# Side-chain swaps in a nanobody against a Devosia response regulator

The target was a response regulator from an unclassified Devosia, possibly just one domain of the full protein.

Target sequence: MAAPNKRILVVEDEFMIAMHIEDTLGQLGHQVCLAADVGEARTYLDAGGIDLAIVDYHLQGSTTCGLVQRLNDLKVPFIVCSGTAGLEELGEAFQNSRFLAKPFTTDGLLAAVENAAANSH

Starting nanobody (VHH): QVQLVESGGGLVQAGGSLRLSCAASRSLSRRWYMGWYRQAPGKQRELVADITSSGNAVYADSVKGRFTIARDNAKNTAYLQMNSLKPEDTAVYYCNAREHGRGRESLWGQGTQVTVSS

Structure prediction before any mutation:
């Protein structure tokens, strides 16, 4: 609640999930950039001003390891979303990532964003 | 089939303003985003501004504070108001519309030249 409005990159190719995230965060005043693939995500990152990213672990049949490495390089905090049971089941590049399991509730999403925005772990 | 018709480009002196328009041939649902990209000679196409399905605008850092994107849903049209133009803004400007989702196409306008003379 105390966090200022953020520009949040959401990398998610399932429309209903992406729209849920956009609607939820938009209602709090955040500006959401939706990307359905790594190319679109990189376009927003290159444009600048991204404060936080929410990144699907799997995108278009592969993992988002390269994108996560870029987020780390840019020092952009991020949350990894996955239907996989937990972080220990994800690849090594993701082991220090904040995690949000699919399916998630509105409250779960908000808590994850608040935590990531308040602290850079 | 969605078609994009761009207008408003041209030659302008530094410090001047232009307003670009991009009209979609039919109403675009909530899934569609509209935006503007530009490509200067010898450079890659870059995002200028994008307006999301919720109406939130995103700007490249290089144009923030000078350019404003807006969307008129009744006219199926996006506008890019470009103020305080600089010679480095010279480029071909492309309207883009994209439907969010796996495998969905991006649609591009024909491009309109913006030339900013000193």

The site on the target included a helical stretch from Phe15 to Glu22, another from Glu40 to Ala47, the strand from Gln31 to Ala35, and neighbouring residues such as Arg7, Asp13 and Gln60. Numbering runs sequentially along each chain and follows no antibody scheme.

Every structure and binding effect described here was computed, and none was measured. A script chose the swaps, all in the nanobody, and each candidate was built on and compared with the baseline, the best design up to that point.

## 1. Ala57Leu + Arg98His

This pair was predicted to destabilize the complex greatly, leaving no reliable binding pose. Ala57 in CDR2 had only grazed the target's Gln31. Arg98 in CDR3 had formed a salt bridge with the target's Glu40 and hydrogen bonds to its Tyr44 and Leu34 backbone. A shorter, mostly neutral histidine probably could not replace that network, although the leucine may also have contributed.

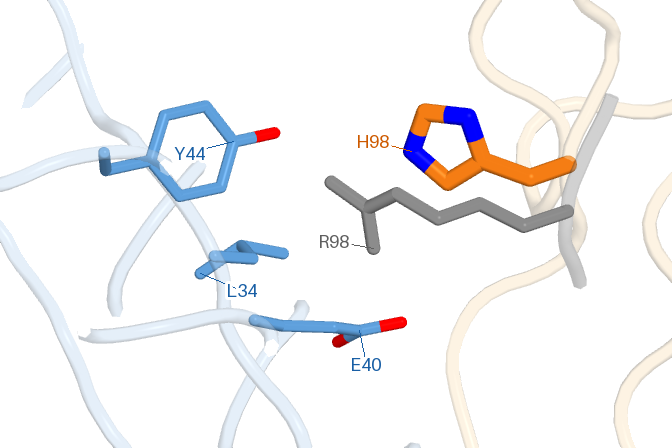
Arg98His beside target Leu34, Glu40 and Tyr44, with the old side chain gray, the new one orange and target residues blue, as in all the close-ups. These views use one predicted model apiece and draw its polar contacts as dashes; the text follows the consensus of the predictions, so the two can differ.

## 2. Asn56Ile

Predicted affinity fell with Asn56Ile. This CDR2 asparagine had lightly touched the target's Gln31 and Val32, and the variant could not be placed with confidence. Such faint contacts explained little, though a branched, nonpolar side chain may have been a poor fit at this polar edge.

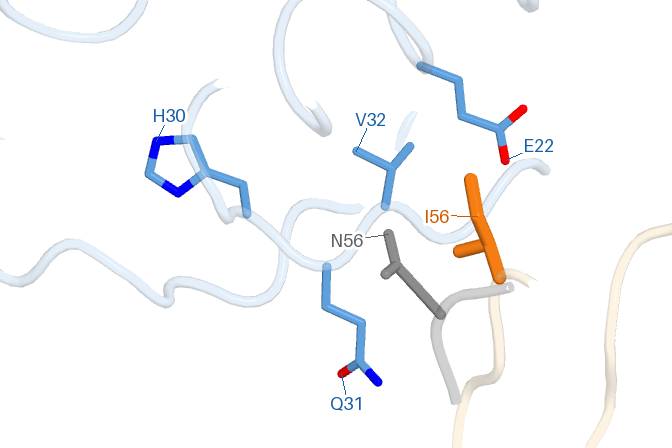
Asn56Ile with target Glu22, His30, Gln31 and Val32.

## 3. Gly101Phe

Gly101Phe also lowered predicted affinity and gave no dependable pose. The CDR3 glycine had brushed the target's Asp13 and Ala36. A phenyl ring may have crowded them, or the loop may have needed the backbone freedom of glycine.

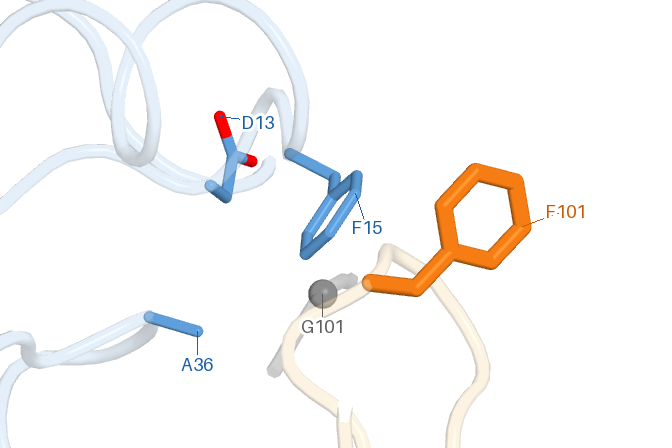
Gly101Phe near target Asp13, Phe15 and Ala36.

## 4. Thr52Asn + Tyr59Asp

Together, these CDR2 swaps were predicted to stabilize the complex, and the candidate became the baseline. Thr52 had hardly reached the target's Glu22, whereas Asn52 hydrogen-bonded to it. Tyr59 had skimmed the target's Arg7, whereas Asp59 made a salt bridge and a backbone hydrogen bond with it.

Elsewhere, the nanobody's Tyr33 gained a hydrogen bond to target Glu22, and its Ala60 settled against target Ala47. Both swaps gave a charged target residue a complementary partner, a plausible source of the gain, but neither was tested alone.

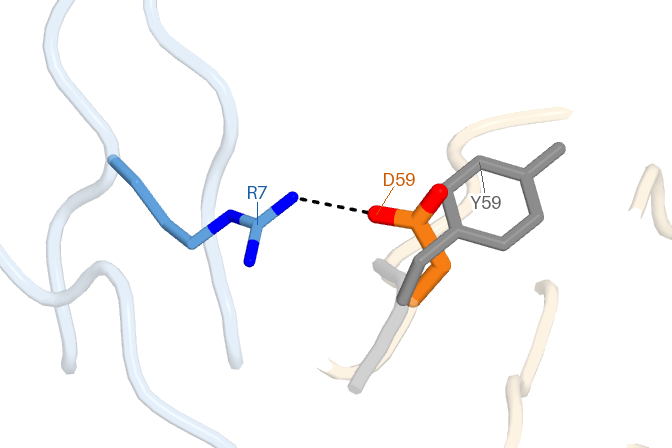
Tyr59Asp beside target Arg7.

## 5. Tyr33Asp + Gly103Pro

Predicted affinity dropped sharply with this pair, and no convincing pose emerged. Tyr33 in CDR1 had rested on the target's Leu34 and hydrogen-bonded to its Glu22, while Gly103 in CDR3 had just grazed target Gln60. Aspartate would put a negative charge near a glutamate and a hydrophobic side chain, and proline would restrict the loop. Either could have been responsible.

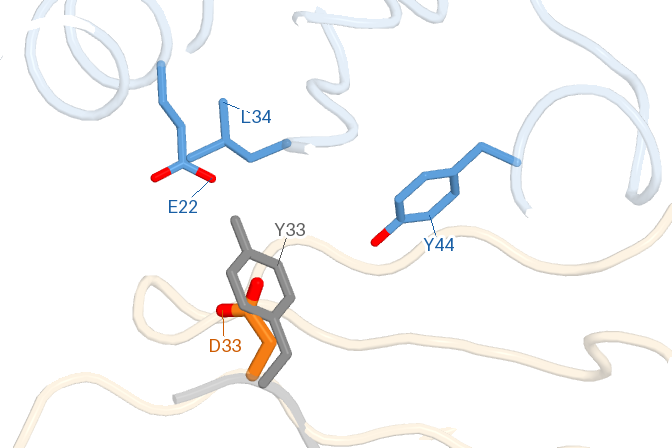
Tyr33Asp laid onto the earlier design's pose, with target Glu22, Leu34 and Tyr44.

## 6. Asp50Asn + His100Gln

These swaps were predicted to destabilize the complex severely, with no trustworthy pose. Asp50 in CDR2 had packed against and hydrogen-bonded to the target's Tyr44. His100 in CDR3 had nestled among target Phe15, Ala18, Leu34, Ala35 and Ala36 while hydrogen-bonding to the Glu12 backbone. Amides can still form hydrogen bonds, so the lost charge, the lost ring or both may have mattered.

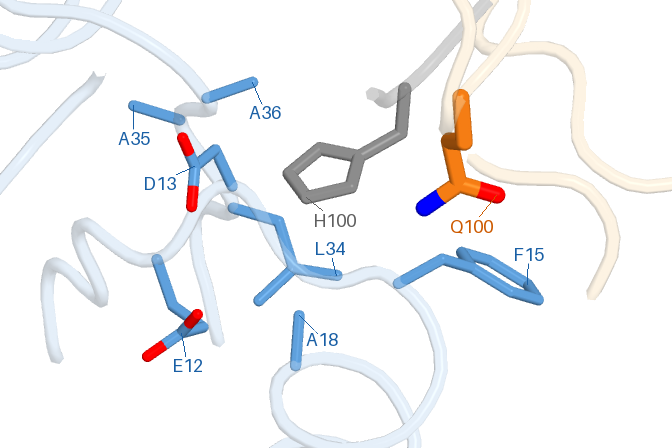
His100Gln laid onto the earlier design's pose, among target Glu12, Asp13, Phe15, Ala18, Leu34, Ala35 and Ala36.

## 7. Tyr33Val + Asp50Ser

Here predicted affinity fell. Val33 gave up the tyrosine's contacts with target Glu22 and Leu34 and only brushed target Tyr44. Ser50 kept a hydrogen bond to that tyrosine but no longer packed against it. Two smaller side chains may have left this region underfilled, though their effects could not be separated.

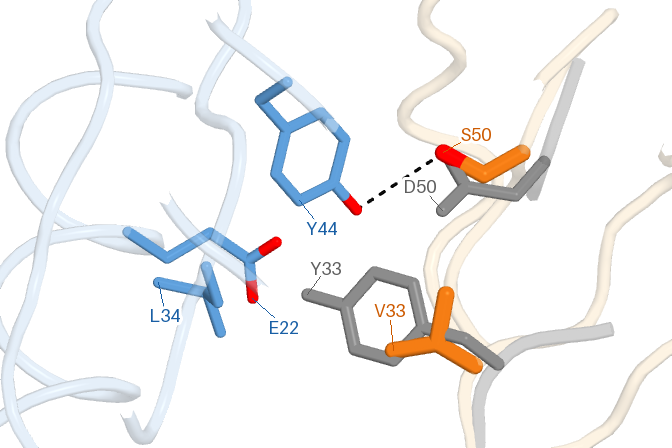
Tyr33Val + Asp50Ser with target Glu22, Leu34 and Tyr44.

## 8. Asn56Lys + His100Ala

A large fall in predicted affinity followed, and the binding pose became uncertain. In this baseline, Asn56 had hydrogen-bonded to the backbone of target Val32, a bond that a long lysine might not preserve. Alanine at 100 removed the ring that had filled the pocket between target Phe15 and Leu34. The emptied pocket seemed the likelier cause, but this pair could not establish it.

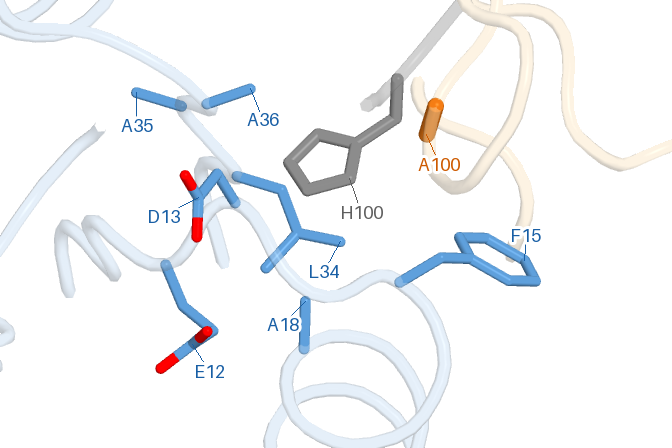
His100Ala laid onto the earlier design's pose, among target Glu12, Asp13, Phe15, Ala18, Leu34, Ala35 and Ala36.

## 9. Tyr33Ile

Predicted affinity rose with Tyr33Ile, which was carried forward into a new baseline. The isoleucine lost the hydrogen bond to target Glu22 and kept only a light touch on target Leu34, so the contacts did not explain the gain. The tyrosine was evidently dispensable, which suggested that its removal alone had not caused the losses in candidates 5 and 7.

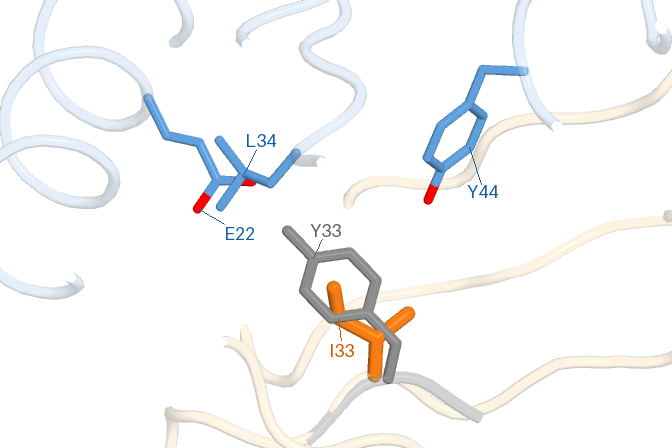
Tyr33Ile with target Glu22, Leu34 and Tyr44.

## 10. Asp50Gly

On its own, Asp50Gly was predicted to destabilize the complex strongly, and no pose could be assigned reliably. Glycine had no side chain to pack against or hydrogen-bond to the target's Tyr44. It may also have loosened the strand leading into the CDR2 loop.

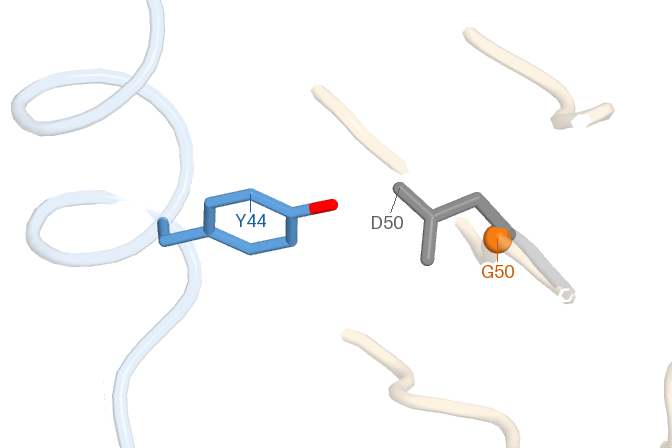
Asp50Gly laid onto the earlier design's pose, beside target Tyr44.

## 11. Arg30Asn

Arg30Asn left predicted affinity essentially unchanged, and the baseline was kept. The CDR1 arginine had lain against the target's Met19 and formed a salt bridge with its Asp23, while the asparagine leaned on target Phe15 instead. Either the salt bridge contributed little, as is common for solvent-exposed ion pairs, or the new contact compensated.

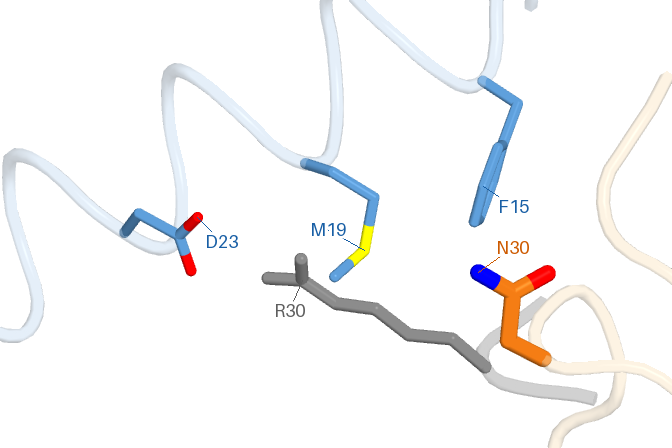
Arg30Asn with target Phe15, Met19 and Asp23.

## 12. Asp50Pro

With proline at 50, predicted affinity fell. The ring still packed on the target's Tyr44 but could not hydrogen-bond to it, and the wider interface shifted. The nanobody's Ser54 gained a hydrogen bond to target Glu22, and its Asn56 met target Gln31.

Meanwhile, nanobody Tyr37 and Val58 lost their packing on target Thr43 and Tyr44, respectively, and nanobody Asp59 lost its backbone hydrogen bond to target Arg7. The new contacts apparently did not cover these losses.

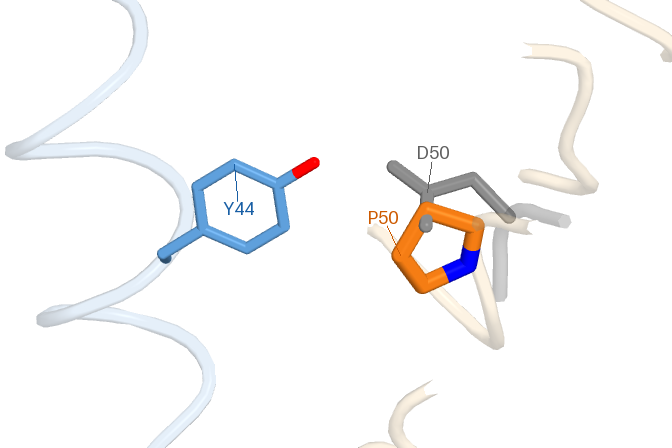
Asp50Pro beside target Tyr44.

## 13. Trp32Tyr + Arg102His

This combination was predicted to stabilize the complex and became the baseline. Neither aromatic residue at CDR1 position 32 made steady contact with the target. In CDR3, Arg102 had lain against target Asp13 and Gln60, whereas His102 packed on Gln60 and hydrogen-bonded to its backbone.

The nanobody's Asn56 also gained packing and a hydrogen bond with target Glu22, while its Arg30 let go of target Met19 and Asp23. The compact histidine may have suited the Gln60 loop, but an indirect effect of Tyr32 could not be excluded.

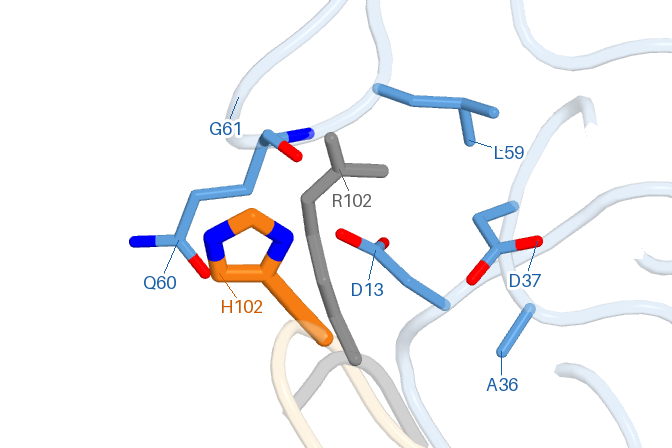
Arg102His with target Asp13, Ala36, Asp37, Leu59, Gln60 and Gly61.

## 14. Arg98Ile + Gly101Tyr

Predicted affinity fell steeply, and this candidate had no credible pose. Isoleucine could supply neither the arginine's salt bridge to target Glu40 nor its side-chain hydrogen bonds. Tyrosine added a ring where glycine had skimmed target Asp13 and Ala36. Since phenylalanine alone had been unfavorable there, both swaps may have contributed.

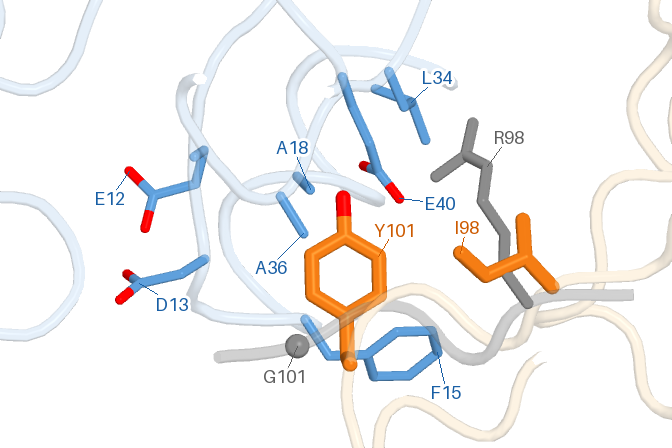
Arg98Ile + Gly101Tyr with target Glu12, Asp13, Phe15, Ala18, Leu34, Ala36 and Glu40.

## 15. Asp50Glu

Asp50Glu was predicted to destabilize the complex greatly. Glutamate kept the charge, the packing on target Tyr44 and the hydrogen bond to it, so the contacts did not account for the loss. The extra methylene may have strained a snug site. Taken with the other swaps at 50, this suggested that aspartate's exact size and geometry mattered.

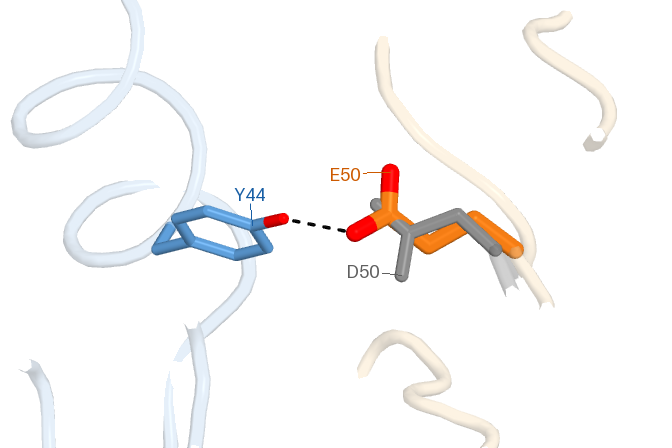
Asp50Glu beside target Tyr44.

## 16. Arg30Gly + His102Asn

This pair brought a large drop in predicted affinity and no well-defined pose. Arg30, by then resting on target Phe15, lost its whole side chain, and position 102 lost the ring that had packed on target Gln60. Position 30 had tolerated asparagine earlier, but glycine was a more drastic change, so neither swap could be singled out.

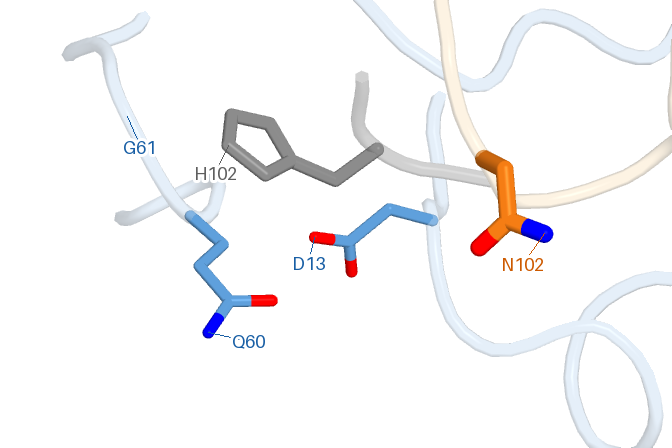
His102Asn laid onto the earlier design's pose, with target Asp13, Gln60 and Gly61.

## 17. Arg30Lys + Asn56Gln

Though chemically conservative, these swaps were predicted to destabilize the complex severely, and the pose was again unresolved. Lysine lacks the flat guanidinium group of Arg30, which had packed on target Phe15. Glutamine is longer than Asn56 and may have disturbed its packing and hydrogen bond with target Glu22. Either change might have been enough.

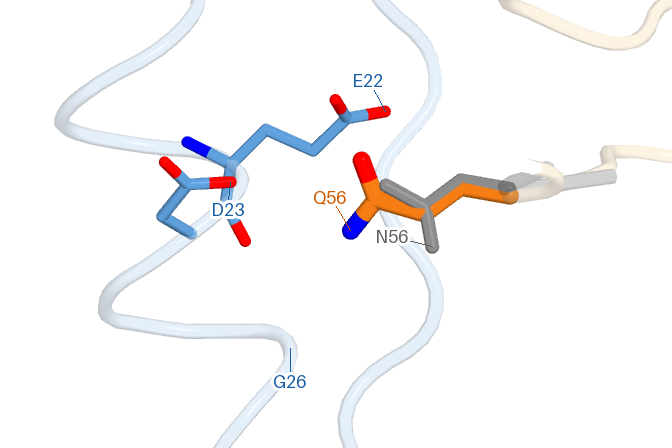
Asn56Gln laid onto the earlier design's pose, with target Glu22, Asp23 and Gly26.

## The resulting design

The best design overall was candidate 13, carrying Trp32Tyr + Tyr33Ile + Thr52Asn + Tyr59Asp + Arg102His. Its predicted affinity was far higher than that of the starting nanobody, although the modelled interface was only moderately confident.

Final nanobody: QVQLVESGGGLVQAGGSLRLSCAASRSLSRRYIMGWYRQAPGKQRELVADINSSGNAVDADSVKGRFTIARDNAKNTAYLQMNSLKPEDTAVYYCNAREHGHGRESLWGQGTQVTVSS

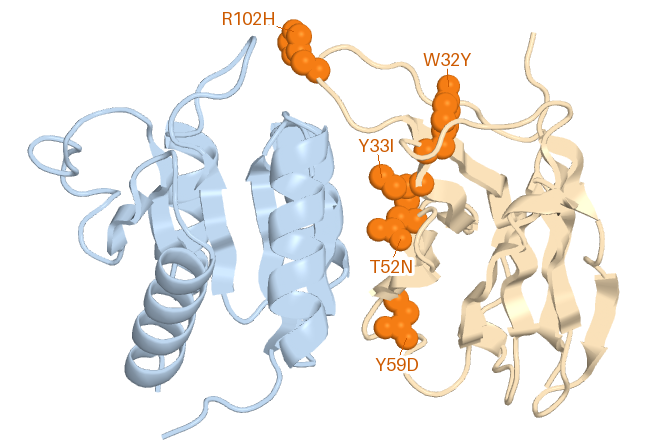
The whole final complex, with the target pale blue, the nanobody pale orange and the side chains that differ from the start as orange spheres.

## What this target wants from a binder

The predictions favored keeping a core of Asp50, Arg98 and His100 in the nanobody. The short, acidic Asp50 met target Tyr44, the long, basic Arg98 linked target Glu40, Tyr44 and Leu34, and the His100 ring filled the pocket beside target Phe15. The evidence was strongest at 50, since 98 and 100 changed only in pairs. The nanobody's Tyr37, Leu47 and Val58, never varied, packed around target Thr43 and Tyr44.

Around that core, the predictions favored short polar partners: asparagines at 52 and 56 for target Glu22, aspartate at 59 for target Arg7, and histidine at 102 for the target's Gln60 backbone. Isoleucine was preferred to tyrosine at 33, and position 30 accepted asparagine in place of arginine.

They disfavored every replacement tried for the nanobody's Asp50, Asn56, Arg98 and His100, along with aromatic bulk at Gly101. Even a near match such as glutamate for aspartate carried a large predicted cost, so side-chain length appeared to matter here along with charge.